The target is a putative anti-sigma factor antagonist from unclassified bacteria.

Target sequence: MELMIERDGARVNIKPEEEIHFDNYKEVEAAIVKEIEAGATEVSLDLSNVTTLYSMTLGMFNKIAAAISEKGGRFVLTNINSDIRKVMKATRLDKIITVR

Starting nanobody, numbered sequentially along the chain: QVQLVESGGGLVQAGGSLRLSCTASGRTSSVRSMAWFRQAPGKERDRVSAINLVLGETWYHDSVKGRFTISRDNAKNTVYLQMNSLKPEDTAVYYCAAGTAWDIFDDENYDYWGQGTQVTVSS

All structures and outcomes described here come from computation, and none was measured in an experiment.

## N52S, D103N and I104V

What happens when the starting nanobody, our first reference, takes N52S in CDR2 together with D103N and I104V in CDR3? The variant performs about the same in silico, so the reference stays.

The binder's N103 keeps the contact with target M56 and adds a hydrogen bond to target Y25, while W102 gains contacts with target G59 and N62. However, the shorter side chains at 52 and 104 give up most of their packing on target S55, and binder V54 leaves target T91. The gains and losses may simply cancel.

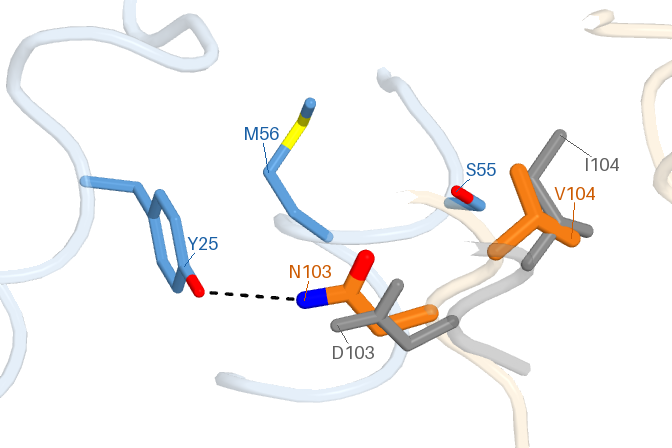
D103N and I104V beside target Y25, S55 and M56, with old side chains in gray, new ones in orange and target residues in blue. In every panel, a dashed line is a polar contact in that particular model; only those that persist from model to model count as bonds in the text.

## E57F

How does an aromatic ring fare in place of a CDR2 carboxylate, as in E57F? It is strongly disfavored by the calculation.

The binder's E57 lies against target Y54 and hydrogen-bonds to both the backbone and the side chain of target S55. Phenylalanine can make neither bond, which probably explains why the variant has no reliable placement on the target.

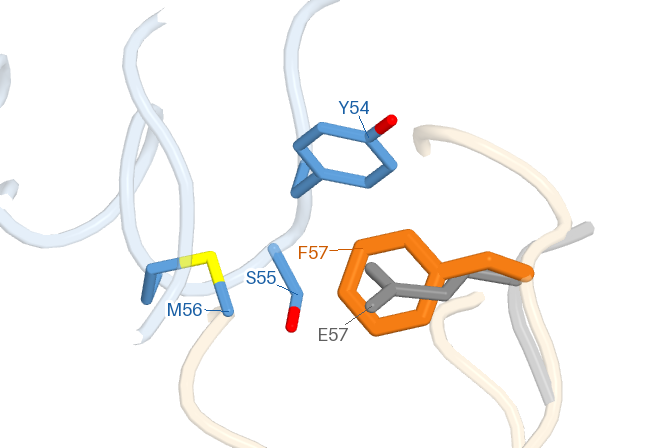
E57F laid onto the earlier design's pose, with target Y54, S55 and M56.

## I104F

And what does a ring do in CDR3, through I104F? Predicted binding is essentially unchanged, and the edit is not kept.

Phenylalanine still rests on target S55, but the backbone hydrogen bond that I104 made to it is gone, as is binder L55's contact with that serine. The binder's N52 switches from packing against target S55 to hydrogen bonding with it, perhaps making up the difference.

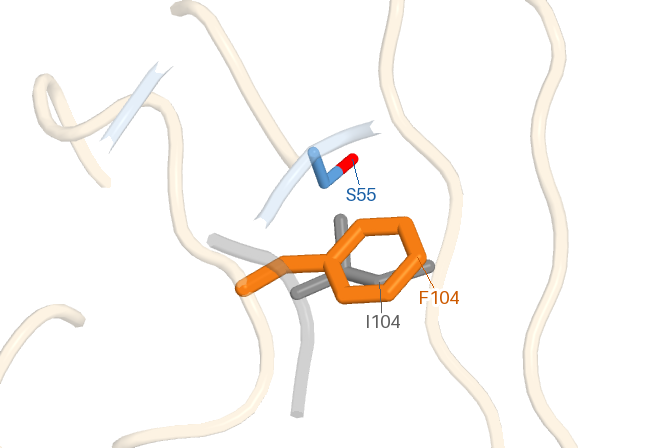
I104F next to target S55.

## L55W, E57P and I104L

Suppose L55W and E57P in CDR2 arrive with I104L in CDR3: what follows? The variant is predicted to bind far more weakly.

In the reference, all three binder residues touch target S55, and L55 also meets target Y54, L58 and V87. The variant finds no dependable binding mode. Tryptophan may be too bulky, and proline removes the glutamate's hydrogen bonds while restricting the backbone, but we cannot separate these effects.

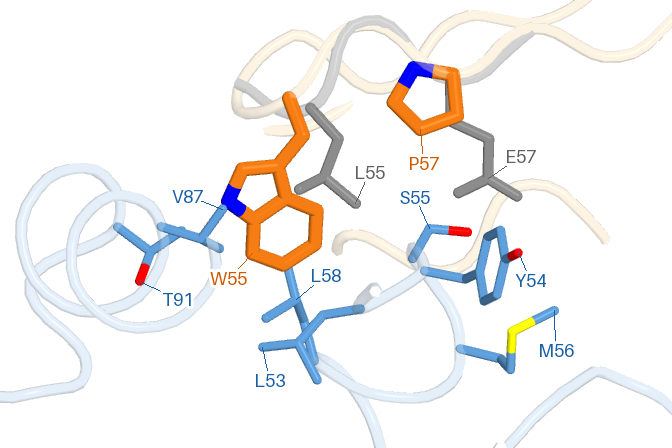
L55W and E57P overlaid on the earlier design's pose, near target Y54, S55, L58 and V87.

## L55T

What if that CDR2 leucine alone becomes smaller and more polar, with L55T? This underperforms by a wide margin in silico.

The leucine's contacts with target Y54, S55, L58 and V87 give way to an uncertain complex. Threonine is shorter and brings a hydroxyl to a largely nonpolar patch, so it plausibly lacks both the reach and the chemistry to cover it.

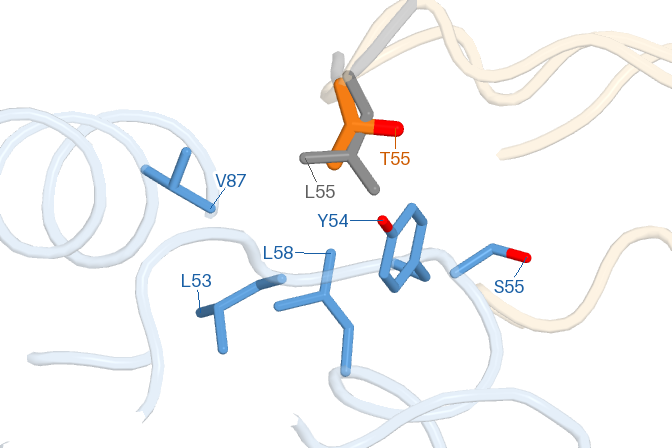
L55T placed on the earlier design's pose, among target L53, Y54, S55, L58 and V87.

## W102N, I104F and F105W

How does CDR3 respond to W102N, I104F and F105W together? The combination is computed to be highly unfavorable.

The original residues cover target L58 and T91, S55, and M56, respectively, whereas the variant cannot be positioned with confidence. Since I104F alone is neutral, suspicion falls on the other two edits or on their combination with it. Trading a broad indole for a small amide at 102 could remove much of the hydrophobic packing.

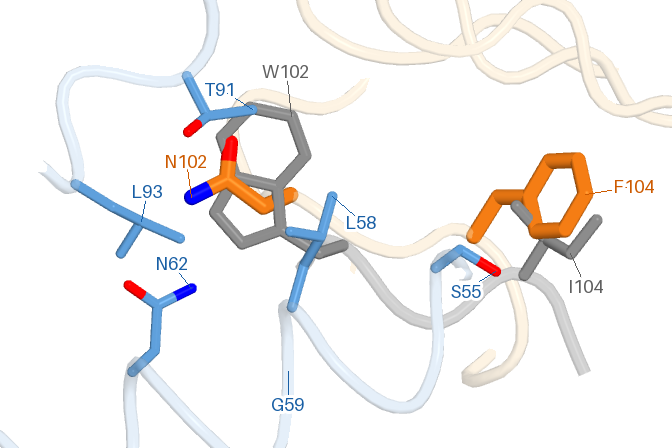
W102N and I104F with target S55, L58, G59, N62, T91 and L93.

## F105Y

Does one added hydroxyl in CDR3, the edit F105Y, make a difference? It does: the variant is predicted to bind more tightly and becomes the reference.

Both rings lie against target M56, and no new hydrogen bond to the target appears. Tyrosine preserves the aromatic face that suits a methionine neighbor, but the contacts do not explain the gain.

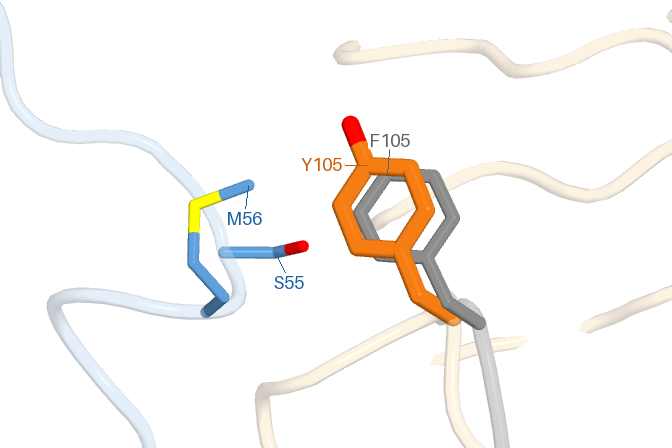
F105Y alongside target S55 and M56.

## D103P

With Y105 carried forward, what comes of D103P in the same loop? The calculation disfavors it heavily.

The binder's D103 sits against target M56, and with proline there no trustworthy pose emerges. Proline restricts backbone angles and lacks an amide hydrogen, so it may distort the stretch of CDR3 that presents W102, I104 and Y105 to the target.

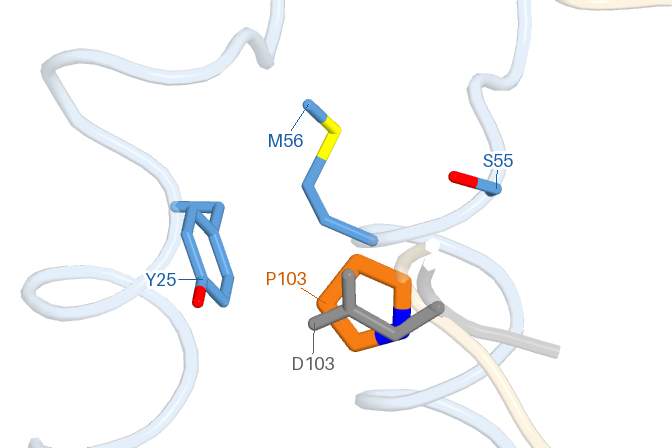
D103P laid onto the earlier design's pose, with target Y25, S55 and M56.

## R32F

Turning to CDR1, what should we expect when R32F exchanges a positive charge for a ring? The variant underperforms the reference in silico.

The binder's R32 has no stable contact with the target here, and F32 only grazes target A90 and T91. The ring may bury too little surface to be useful in this setting.

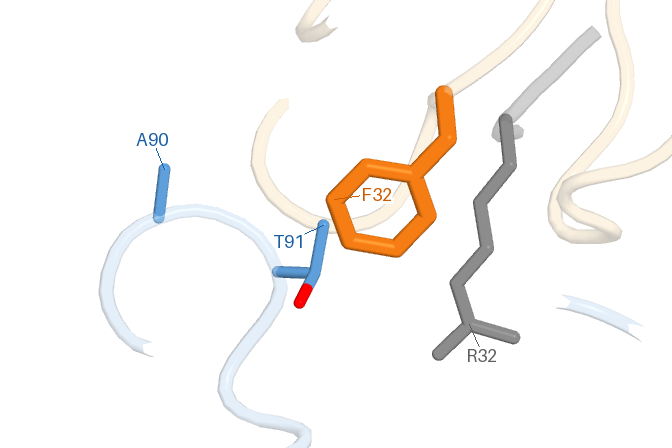
R32F near target A90 and T91.

## W102Y

Does the choice of aromatic matter in CDR3, as with W102Y? Yes, this variant is predicted to bind more weakly, and tryptophan stays.

The binder's W102 packs against target L58 and T91. Tyrosine keeps both, adds target G59, N62 and L93, and hydrogen-bonds to the backbone of target T91. These contacts do not account for the decline, a reminder that touching more residues need not improve an interface.

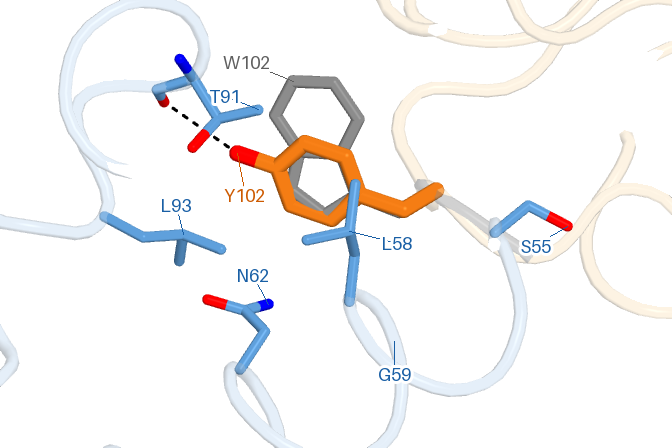
W102Y among target L58, G59, N62, T91 and L93.

## W102R

What about a charged side chain at that CDR3 position, W102R? It is computed to be very unfavorable.

Where tryptophan covers target L58 and T91, arginine leaves the complex poorly defined. A flexible, charged group is probably a poor substitute for a ring on this leucine-rich surface, since burying it means stripping away its water.

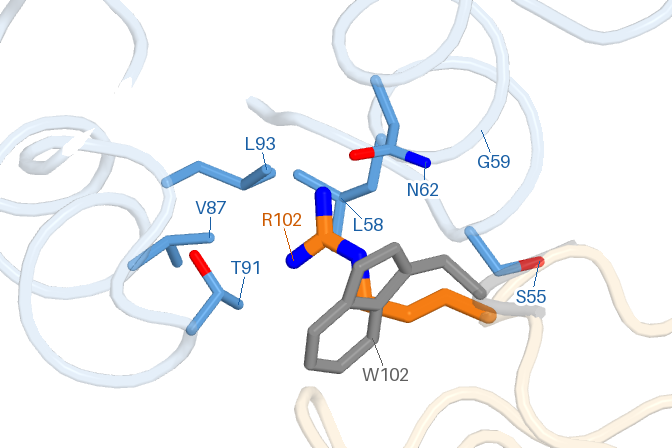
W102R overlaid on the earlier design's pose, near target L58, N62, V87, T91 and L93.

## L55Y

Back in CDR2, how does the larger side chain of L55Y fare? Predicted binding is much weaker.

No convincing arrangement replaces the leucine's fit against target Y54, S55, L58 and V87. With both the smaller threonine and the larger tyrosine disfavored, this spot appears to prefer a nonpolar side chain of about leucine's size and shape.

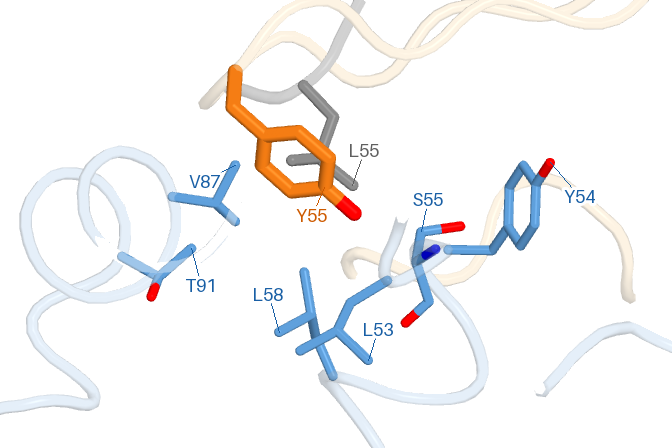
L55Y with target L53, Y54, S55, L58, V87 and T91.

## I104V

What does trimming one carbon from CDR3 do, when I104V is made alone? The edit is disfavored by the calculation.

Valine retains both the backbone hydrogen bond to target S55 and the packing against it, so the contacts offer no clear cause. The same edit was part of a neutral variant with N52S and D103N, before Y105 was present, so its effect may depend on its neighbors.

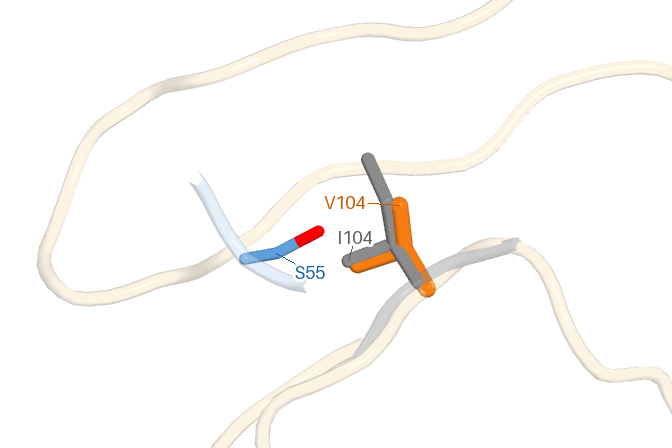
I104V beside target S55.

## N52T, L55S and D103E

Where do N52T and L55S in CDR2, joined by D103E in CDR3, take the design? The variant underperforms severely in silico.

In the reference, binder N52 touches target S55, D103 touches target M56, and L55 covers the patch around target L58 and V87. The variant has no settled pose. L55S is a likely contributor, given the result for threonine, although it is not isolated here.

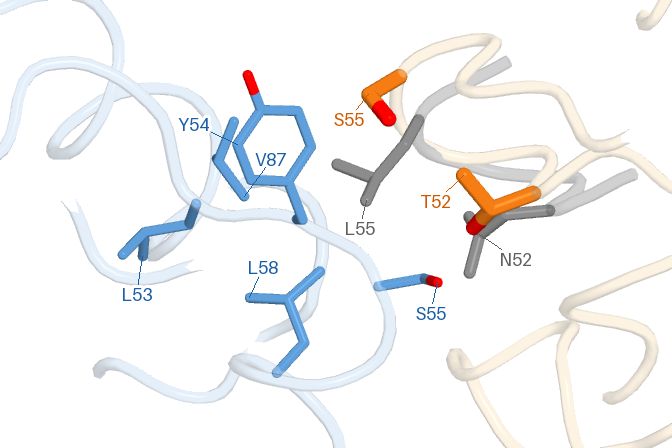
L55S and N52T near target L53, Y54, S55, L58 and V87.

## S33I, N52H and W102Y

What happens with one edit in each loop, S33I in CDR1, N52H in CDR2 and W102Y in CDR3? This variant outperforms the reference in silico and replaces it, carrying all three edits forward.

Binder position 33 makes no lasting target contact before or after, and H52 rests on target S55 as asparagine did. Y102 keeps target L58 and T91 and adds N62 and L93, while the binder's unchanged R32 gains a hydrogen bond to the backbone of target T91. Because W102Y alone is unfavorable, the gain seems to need one or both of its companions, perhaps through a shift in how the loops sit.

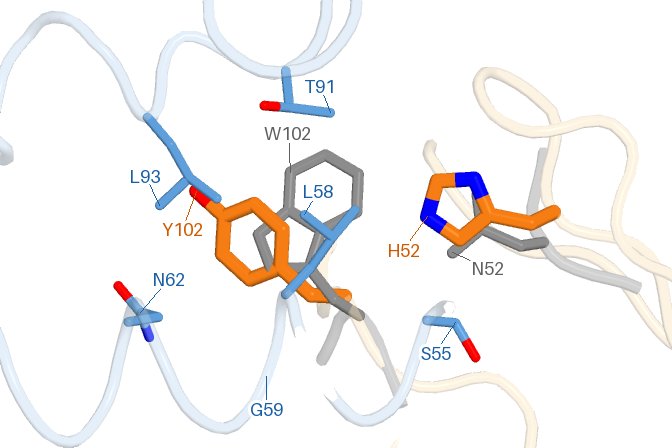
W102Y and N52H with target S55, L58, N62, T91 and L93.

## R32F on the new reference

What does the CDR1 edit R32F do in this background? Now it is computed to be favorable, and the variant becomes the reference.

The arginine's hydrogen bond to the backbone of target T91 is lost, but the ring packs against T91, which it only brushed in the earlier attempt. The binder's V54 also gains a contact with target V87. The preceding three edits may have positioned CDR1 so that a ring can reach the target.

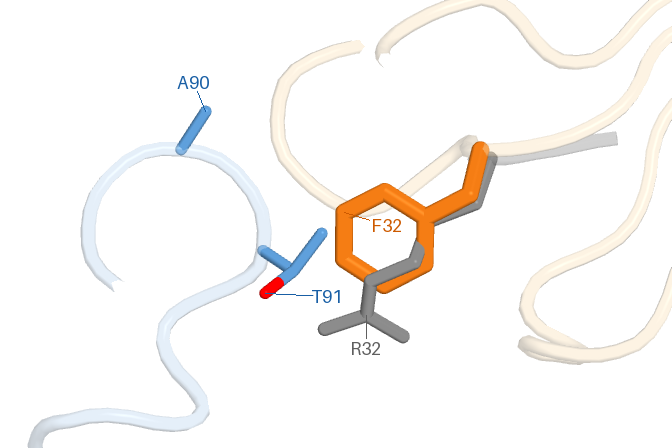
R32F beside target A90 and T91.

## D111L

Further along CDR3, what is the effect of removing a negative charge with D111L? The calculation finds little difference, and aspartate is retained.

Neither residue makes a persistent contact with the target, which probably explains the indifference. The binder's D103 loses its packing against target S55, with no evident net cost.

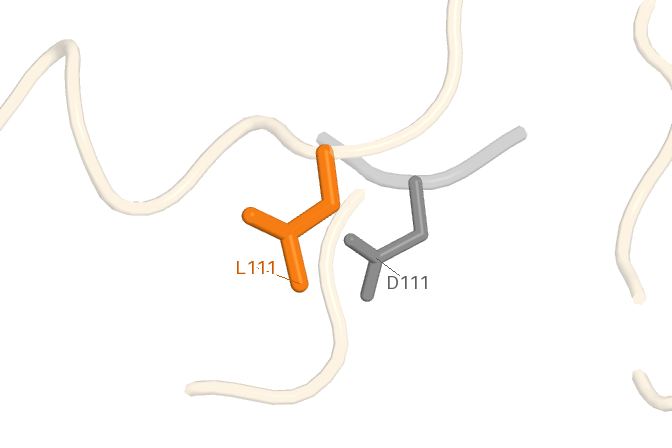
D111L, with no target residue close enough to be drawn.

## F32P

How does proline compare with phenylalanine in CDR1, in the edit F32P? The variant is predicted to bind far more weakly, so F32 stays.

The contact with target T91 disappears, and the losses extend to the other loops: binder H52, E57 and Y105 stop packing against target S55, Y54 and M56, respectively. Arginine could also sit here without touching the target, so this spread suggests that proline alters the loop and the seating of the nanobody.

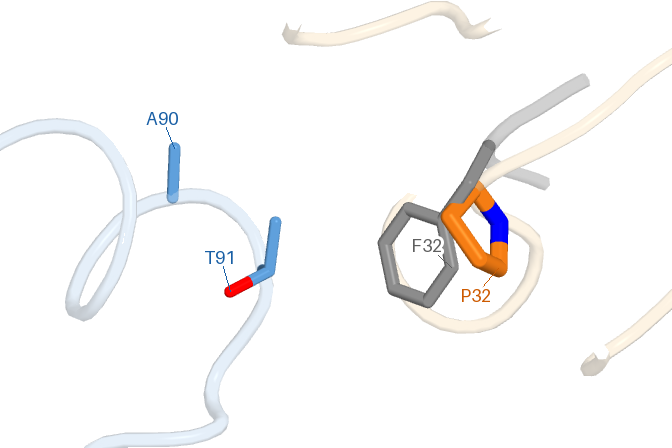
F32P with target A90 and T91.

## What this target wants from a binder

The best design overall carries R32F, S33I, N52H, W102Y and F105Y. It has a confidently modelled interface and is predicted to bind far more tightly than the start.

Final sequence: QVQLVESGGGLVQAGGSLRLSCTASGRTSSVFIMAWFRQAPGKERDRVSAIHLVLGETWYHDSVKGRFTISRDNAKNTVYLQMNSLKPEDTAVYYCAAGTAYDIYDDENYDYWGQGTQVTVSS

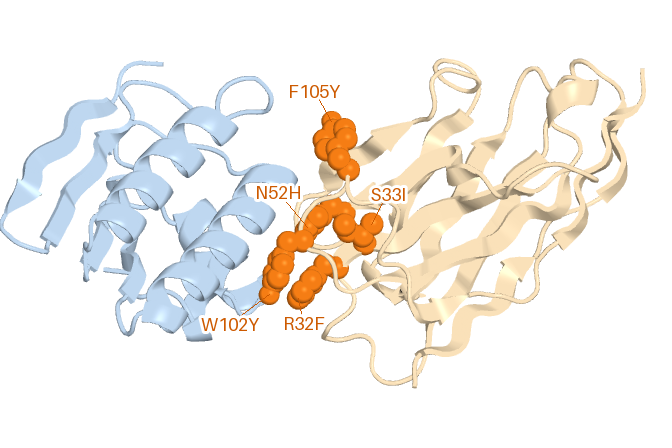
The whole final complex, with the target in pale blue, the binder in pale orange and side chains that differ from the start as orange spheres.

The predictions favor a binder that holds target S55 with hydrogen bonds and surrounds it with close packing. The bonds come from the binder's E57 and the backbone of I104, with H52 and D103 packed alongside. Binder position 55 is best served by leucine, against target Y54, L58 and V87, while binder V54 covers target V87, A90 and T91.

Aromatic side chains are favored around this center: binder Y105 on target F22 and M56, Y102 on target L58, N62, T91 and L93, and F32 on target T91. The last two depend on context, since Y102 is favored only in company with I33 and H52, and F32 only once all three are present.

The calculations argue against resizing the binder's L55 or making it polar, replacing E57 with a nonpolar residue, putting arginine at 102, and introducing proline at 32 or 103.